Scientist: What surface does this nanobody cover on its target, a DUF7716 domain-containing protein from Burkholderiaceae? Both chains are numbered sequentially, without an antibody scheme.

Target: MKLYRTIQELLGELDKLNWDAALFVDQSSWATKPRETEILYLEGDDELEDVVAGTHLPKIANDRGMRQLLDVETFRDVVNFERKRKSAASEADIIHALDCYREKDDFYDPHH

Starting nanobody: EVQLVESGGGLVQPGGSLRLSCAASGFTVSSYYMSWVRQAPGKGLEWIGRINIFDETAYNPSLESLVTISRDNSKNTLYLQMNSLRAEDTATYYCARAKSGAYGLSPSSRFDVWGQGTTVTVSS

Predicted starting complex, target first:
């Protein structure tokens, strides 16, 4: 488990993240101030499979009021693709790309 | 109805090549991470590789030189090209759709749609 203070700190370790891990945020904080939002990184069966009864939500994330931002594989692929598309991609460009993906996927749509 | 149907399996000689197809219906393949997985007789599942929503591929390192995954979005179809086939490549080959947001290593936790499989036999 690791708690990143900002997405910038997380992006600095992008290549070190386990592909089978997941990222969690306070959804309200991410929606309003994504650059200032803490990001919880969970990996391994001990952290990811100890879930709230009747859900797939890890207890560690639930205890912090957090919900899944993205799995690491998707997060890394979206970031890397945006950086290929726009070599000078800003942090804002990356956040926009992440949110565009999340808005198109029914899994992340709050109205589903 | 969401469905995956593999085809193109059969008998092939060692050193031969084969292209498998996976036709999808009920969803758009380009919107999901799609994988190929195989199971040799009496063995567990072995992940071959995947193609992501950006057409980027990743492969099991032990198979990377032998396989190529591609996708034809106009036909909603996934392909597995296999070359230099060996007897150890005899298996049932499945395509699988990854769950959105999936993590962890278990196939049942990562994939929500499977095809029936197509069998490849490599024998002289």
């Amino acid at each position: 488990m690791k708690l990143y203070r900002t997405i910038q700190e997380l992006l600095g370790e992008l290549d070190k993240l386990n592909w089978d891990a997941a990222l969690f945020v306070d959804q309200s904080s991410w929606a309003t101030k994504p650059r200032e939002t803490e990001i919880l990184y969970l990996e391994g069966d001990d952290e990811l499979e100890d879930v709230v009864a009747g859900t797939h939500l890890p207890k560690i994330a639930n205890d912090r009021g957090m919900r899944q931002l993205l799995d690491v594989e998707t997060f890394r692929d979206v970031v890397n693709f945006e950086r290929k598309r726009k070599s000078a991609a800003s942090e804002a460009d990356i956040i926009h790309a992440l949110d565009c993906y999340r808005e198109k996927d029914d899994f992340y749509d709050p109205h589903h | 109805e969401v469905q995956l149907v593999e085809s193109g399996g059969g008998l092939v000689q060692p050193g031969g090549s084969l292209r498998l197809s996976c036709a999808a219906s009920g969803f758009t393949v380009s919107s999901y991470y799609m994988s190929w997985v195989r199971q040799a007789p009496g063995k567990g599942l072995e992940w071959i590789g995947r193609i992501n929503i950006f057409d980027e591929t990743a492969y099991n390192p032990s198979l990377e030189s032998l396989v190529t995954i591609s996708r034809d979005n106009s036909k909603n179809t996934l392909y597995l090209q296999m070359n230099s086939l060996r007897a150890e490549d005899t298996a049932t080959y499945y395509c699988a759709r990854a769950k959105s947001g999936a993590y962890g290593l278990s196939p049942s936790s990562r994939f929500d749609v499977w095809g029936q499989g197509t069998t490849v036999t490599v024998s002289s």

Colleague: It covers an acidic surface with hydrophobic patches. The binder's CDR1 and CDR2 meet a helical stretch bearing target Glu73, Asp77, Val78 and Phe81. CDR3 spreads over the target's strand residues Ala22 and Gln68 and its loops around Asp20 and Asp105. All structures and binding outcomes here are computed predictions, not measurements.

Scientist: Would you expect p.Asn52Asp to help this binder engage the target?

Colleague: No, it is predicted to hinder engagement severely. Binder Asn52, in CDR2, hydrogen-bonds to target Asp77, whereas the mutant cannot be placed reliably. Aspartate keeps the size but swaps a hydrogen-bond donor for a negative charge, which Asp77 probably repels.

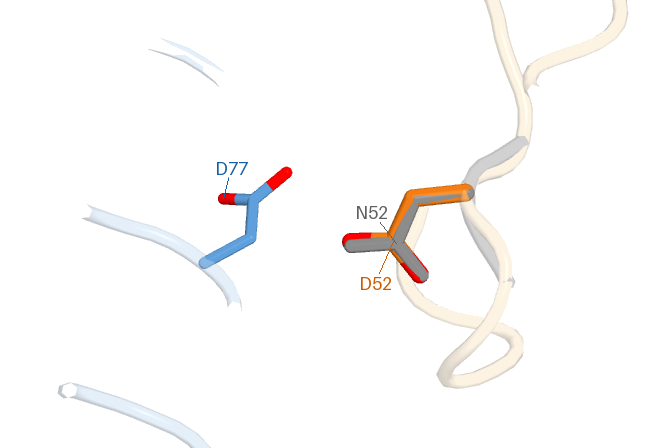
The p.Asn52Asp mutant laid onto the earlier design's pose near target Asp77, with the old side chain gray, the new one orange and the target's residue blue. These views use one predicted model apiece and draw its polar contacts as dashes; some don't hold up in repeat predictions, and the text doesn't count them.

Scientist: Does p.Ser100Lys make this a weaker binder?

Colleague: No, a stronger one in the prediction, and it becomes the running best. In CDR3, binder Ser100 hydrogen-bonds to target Asp105 and rests against Phe107. Lysine instead lies against target Asp105 and Tyr108 and forms a salt bridge with that aspartate, a plausible match for an acidic loop.

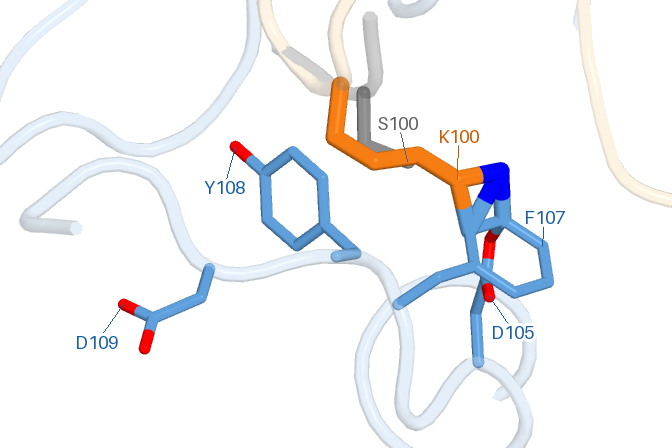
The p.Ser100Lys edit with target Asp105, Phe107, Tyr108 and Asp109.

Scientist: Comment on whether adding p.Ala98Arg favours or disfavours binding.

Colleague: It favours predicted binding and is carried forward alongside Lys100. Binder Ala98, in CDR3, has no lasting contact with the target. Arginine reaches far enough to form salt bridges with target Asp71 and Glu73 and a hydrogen bond to Thr74, apparently putting an idle position to work.

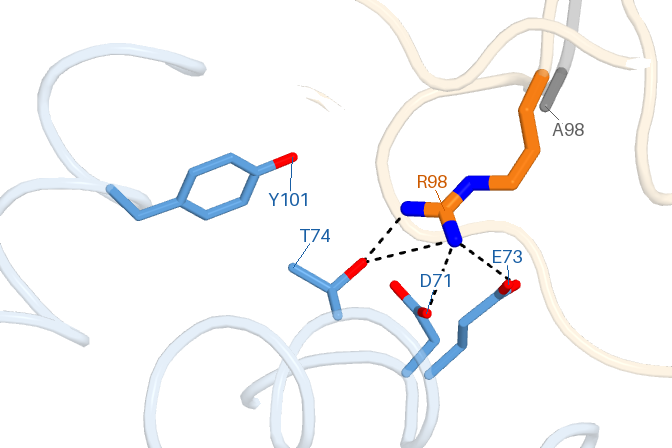
The p.Ala98Arg edit with target Asp71, Glu73, Thr74 and Tyr101.

Scientist: Does p.Ala102Tyr bring about stronger binding than that of the running best?

Colleague: No, modelled binding weakens. Binder Ala102, in CDR3, only grazes target Asp71, and tyrosine merely brushes Asp20, Ala22 and Gln68. Meanwhile binder Gly101 loses its backbone hydrogen bond to target Gln68, and binder Tyr103 leaves target Ala22 and Leu48. The ring seems to displace its neighbours for little return.

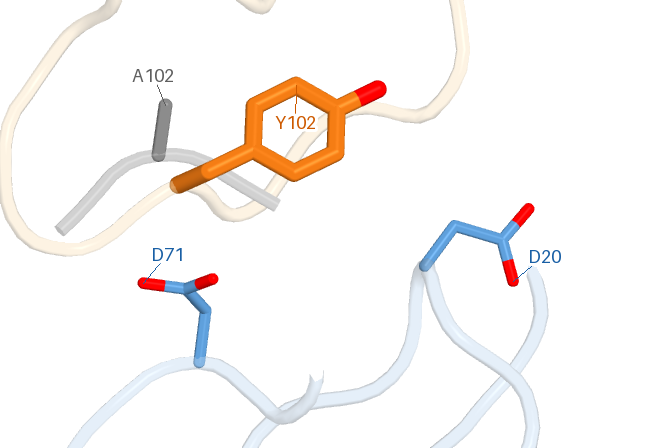
The p.Ala102Tyr edit with target Asp20 and Asp71.

Scientist: Would you expect p.Gly101Lys to help engagement?

Colleague: No, it is expected to hinder it. At this CDR3 position, lysine touches target Gln68 but lacks glycine's backbone hydrogen bond to it. Binder Lys100 also loses its salt bridge to target Asp105. The added charge finds no acidic partner, so those losses probably go uncompensated.

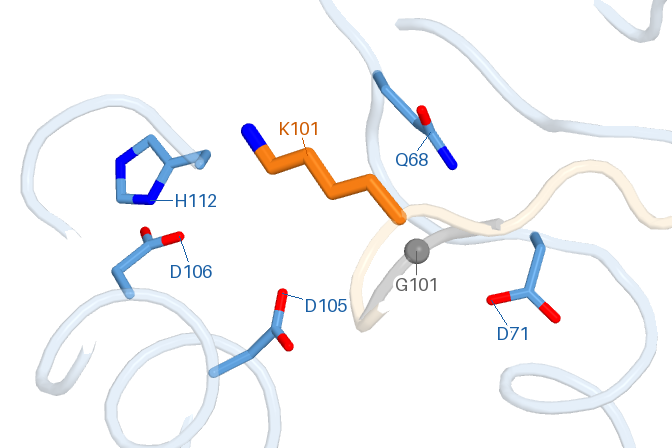
The p.Gly101Lys edit with target Gln68, Asp71, Asp105 and Asp106.

Scientist: Does p.Phe54Val make the nanobody a weaker binder?

Colleague: Yes, far weaker by prediction. Binder Phe54, in CDR2, nestles against Asp77, Val78 and Phe81 on the target helix. Valine keeps Phe81 and picks up target Phe107 but loses the others, and binder Tyr33 stops pressing against Asp77. A short, branched side chain seems unable to cover the ring's patch.

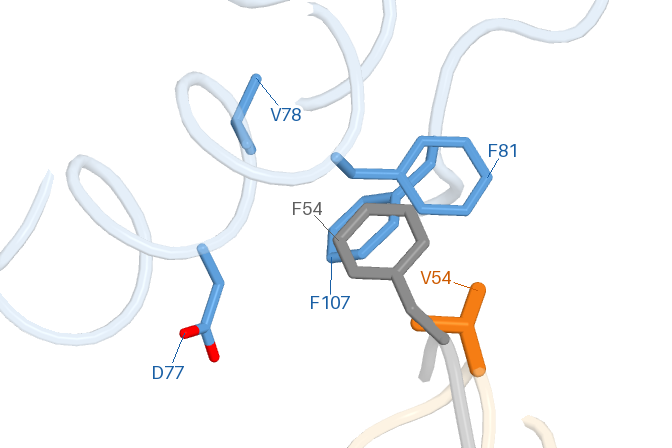
The p.Phe54Val edit with target Asp77, Val78, Phe81 and Phe107.

Scientist: Does p.Gly104Glu favour or disfavour binding?

Colleague: It strongly disfavours computed binding. Binder Gly104, in CDR3, hydrogen-bonds backbone to backbone with target Asp20, while glutamate holds no stable contact. Binder Tyr103 gains target Pro58, but binder Leu105 loses target Trp19 and Asp20. A side chain may distort this turn, and a negative one is likely also repelled by Asp20.

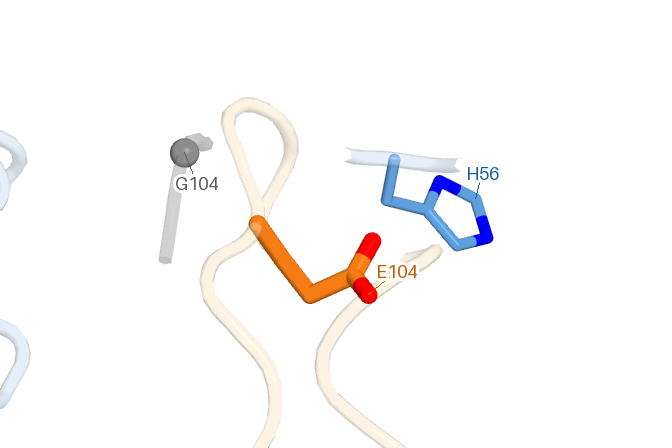
The p.Gly104Glu edit near target His56, with the old binder laid onto the new pose.

Scientist: Does p.Asn52Arg give stronger binding than the running best?

Colleague: No, predicted binding weakens greatly. Where binder Asn52 hydrogen-bonds to target Asp77, arginine might seem a natural partner, yet no dependable arrangement emerges. With no new contacts to inspect, I can only infer that it is too long for the site.

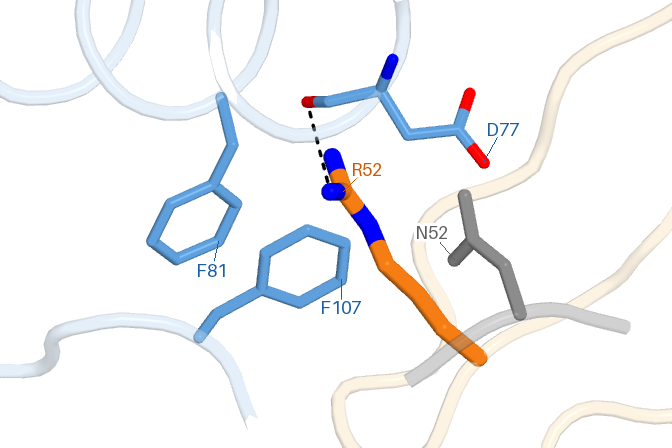
The p.Asn52Arg edit with target Asp77, Phe81 and Phe107.

Scientist: Would you expect p.Ala102Leu to help the binder engage?

Colleague: No, the prediction is poorer engagement. Leucine touches more than alanine does, meeting target Phe24, His56, Leu57 and Gln68, with a backbone hydrogen bond to Gln68. However, the binder shifts. Its Tyr103 trades target Ala22 and Leu48 for contact and a hydrogen bond with Asp71, and its Tyr33 no longer leans on target Asp77. As with tyrosine, extra bulk appears to cost more elsewhere than it gains locally.

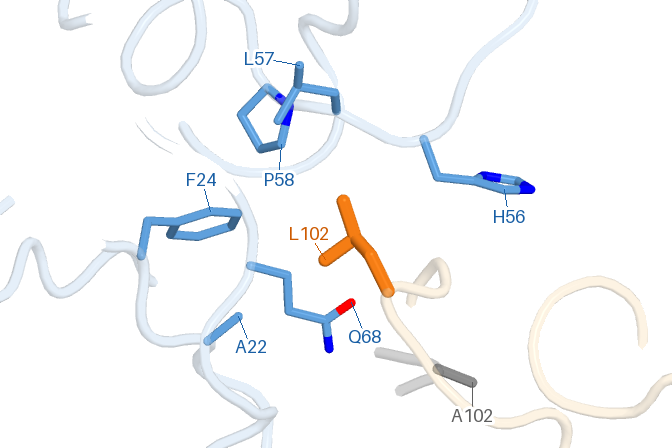
The p.Ala102Leu edit with target Phe24, His56, Leu57 and Gln68, the old binder laid onto the new pose.

Scientist: Does p.Asn52Phe make it a weaker binder?

Colleague: Yes, it is modelled as much weaker, with no trustworthy placement. Phenylalanine cannot supply asparagine's hydrogen bond to target Asp77. Taken with aspartate and arginine, this suggests that the site needs a compact, neutral donor.

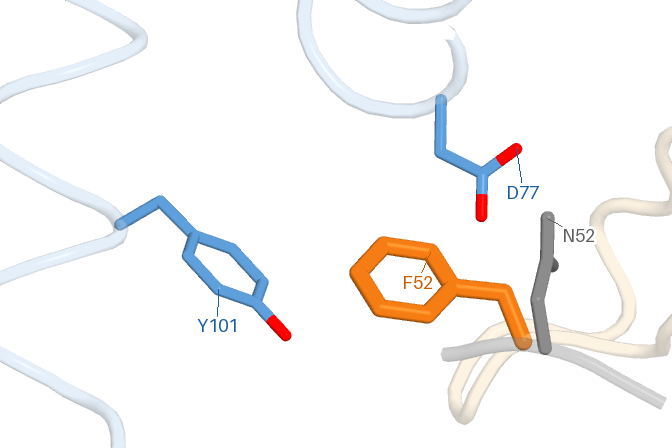
The p.Asn52Phe edit with target Asp77 and Tyr101.

Scientist: Comment on whether p.Ile53Asn favours or disfavours binding.

Colleague: It heavily disfavours predicted binding. Binder Ile53, in CDR2, sits against target Tyr101, and the mutant's position on the target is uncertain. A polar amide is presumably a poor substitute for hydrocarbon against that aromatic ring.

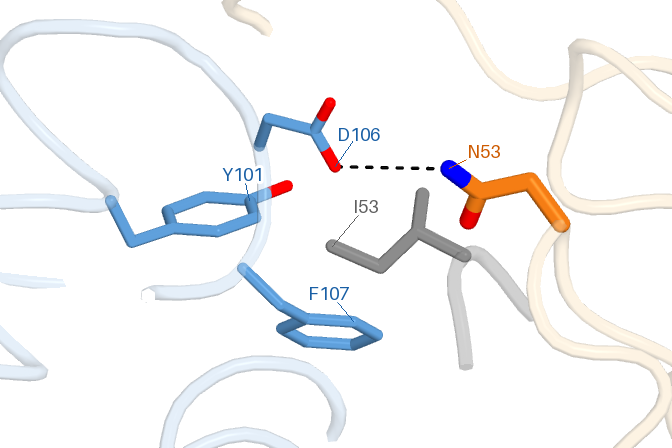
The p.Ile53Asn edit with target Tyr101, Asp106 and Phe107.

Scientist: Does p.Gly104Asn bring stronger binding than that of the running best?

Colleague: No, computed binding weakens, though less than with glutamate. Glycine's backbone bond to target Asp20 disappears, and asparagine only skims target Glu49. Since a neutral replacement also suffers, glycine's small size or backbone freedom probably matters in itself.

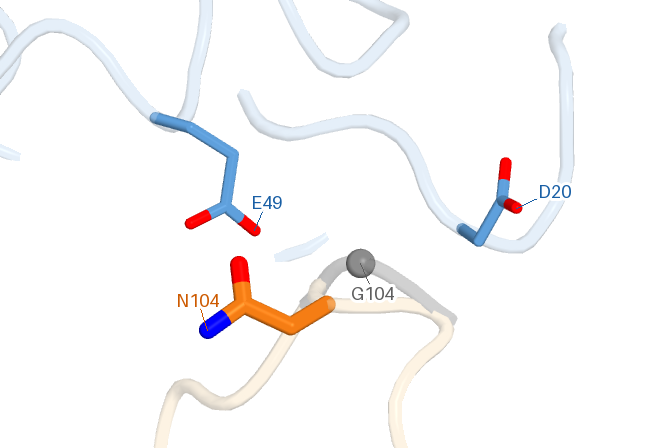
The p.Gly104Asn edit with target Asp20 and Glu49.

Scientist: Would you expect p.Phe54Leu to help it engage the target?

Colleague: No, it is expected to hinder engagement greatly. Leucine retains target Phe81 but not Asp77 or Val78. The binder moves, and its Lys100 loses the salt bridge to target Asp105. Together with valine, this implies that hydrophobicity alone cannot replace the broad, flat ring.

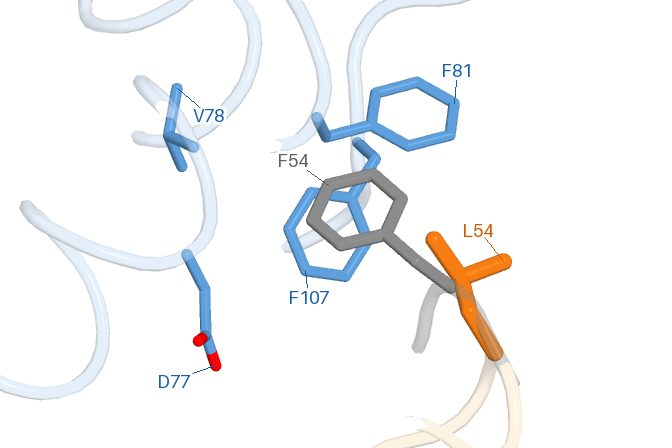
The p.Phe54Leu edit with target Asp77, Val78, Phe81 and Phe107.

Scientist: Does p.Leu105Lys make this a weaker binder?

Colleague: No, it is predicted to be stronger, and the edit joins Arg98 and Lys100 in the running best. Binder Leu105, in CDR3, lies against target Trp19 and Asp20. Lysine gives up Trp19 but stays against Asp20 and adds a salt bridge to it. That charge pairing seems worth more than the hydrophobic contact.

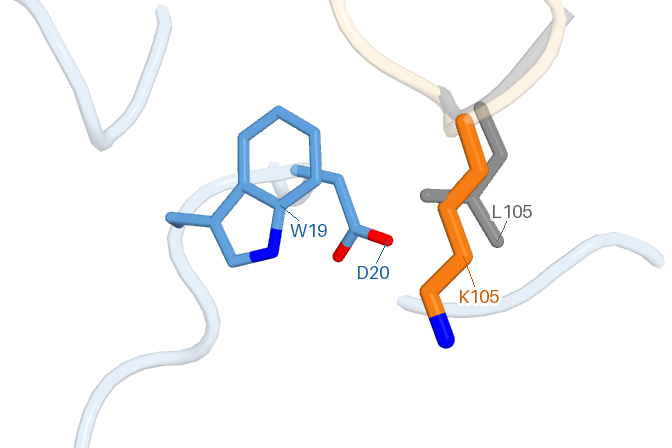
The p.Leu105Lys edit with target Trp19 and Asp20.

Scientist: Does p.Lys100Asn favour or disfavour binding?

Colleague: Neither: predicted binding is about the same, so lysine stays. In the current running best, binder Lys100 touches target Asp105 without the earlier salt bridge. Asparagine also touches Asp105 and hydrogen-bonds to its side chain and backbone, which may make up for the missing charge.

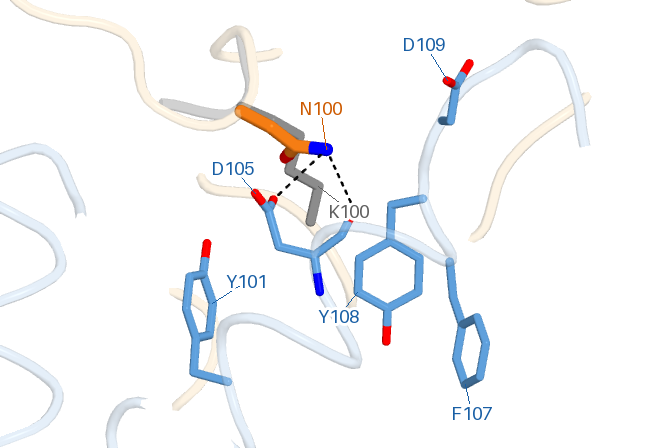
The p.Lys100Asn edit with target Tyr101, Asp105, Phe107 and Tyr108.

Scientist: Does p.Gly101Met bring about stronger binding than that of the running best?

Colleague: No, modelled binding roughly matches it, and glycine stays. Methionine gives up the backbone hydrogen bond to target Gln68 but settles against Phe24, Gln68, Leu70 and Asp71, while binder Tyr103 loses touch with Gln68. This broader contact, which lysine lacks here, plausibly offsets the losses.

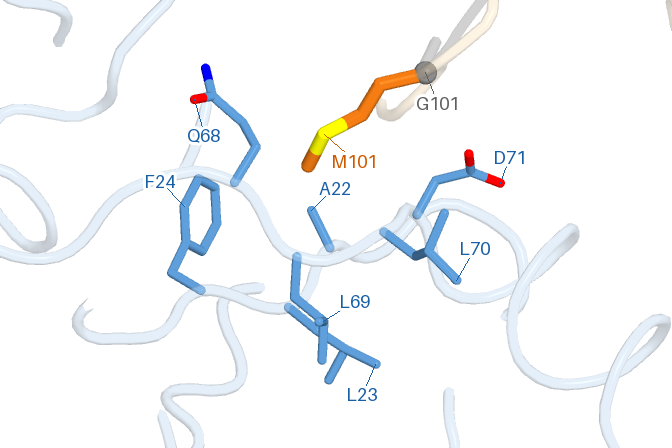
The p.Gly101Met edit with target Phe24, Gln68, Leu70 and Asp71.

Scientist: Which mutant is best overall?

Colleague: It is p.Ala98Arg + p.Ser100Lys + p.Leu105Lys, predicted to bind far better than the starting nanobody, with a confidently modelled interface.

Its sequence: EVQLVESGGGLVQPGGSLRLSCAASGFTVSSYYMSWVRQAPGKGLEWIGRINIFDETAYNPSLESLVTISRDNSKNTLYLQMNSLRAEDTATYYCARRKKGAYGKSPSSRFDVWGQGTTVTVSS

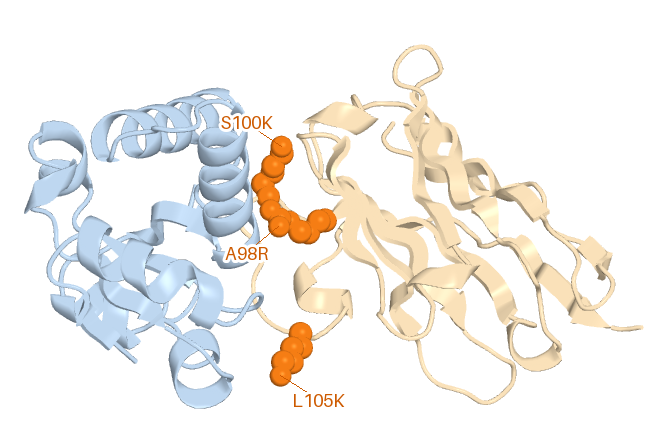
The whole final complex, with the target pale blue, the binder pale orange and the side chains that differ from the start as orange spheres.

Scientist: What does this target want from a binder?

Colleague: The predictions favour positive side chains that can reach particular acids: binder Arg98 for target Asp71 and Glu73, and binder Lys105 for target Asp20. At binder position 100, lysine or asparagine suits target Asp105 about equally. Binder Tyr33, Arg50 and Arg110 also engage the acidic helix, though no mutant tests them.

In CDR2, they favour compact, neutral Asn52 beside target Asp77, hydrophobic Ile53 against target Tyr101, and aromatic Phe54 over target Val78 and Phe81. In CDR3, they favour Gly104 for backbone pairing with target Asp20, and a small Ala102, which seems to keep binder Tyr103 seated on target Ala22 and Leu48. Binder position 101 accepts glycine or methionine.

They argue against charge or bulk at binder position 52, a polar amide at 53, smaller aliphatic groups at 54, and larger side chains at 102 or 104. Even on this acidic surface, they discourage positive charge that disrupts existing bonds without finding a partner, as lysine does at binder position 101.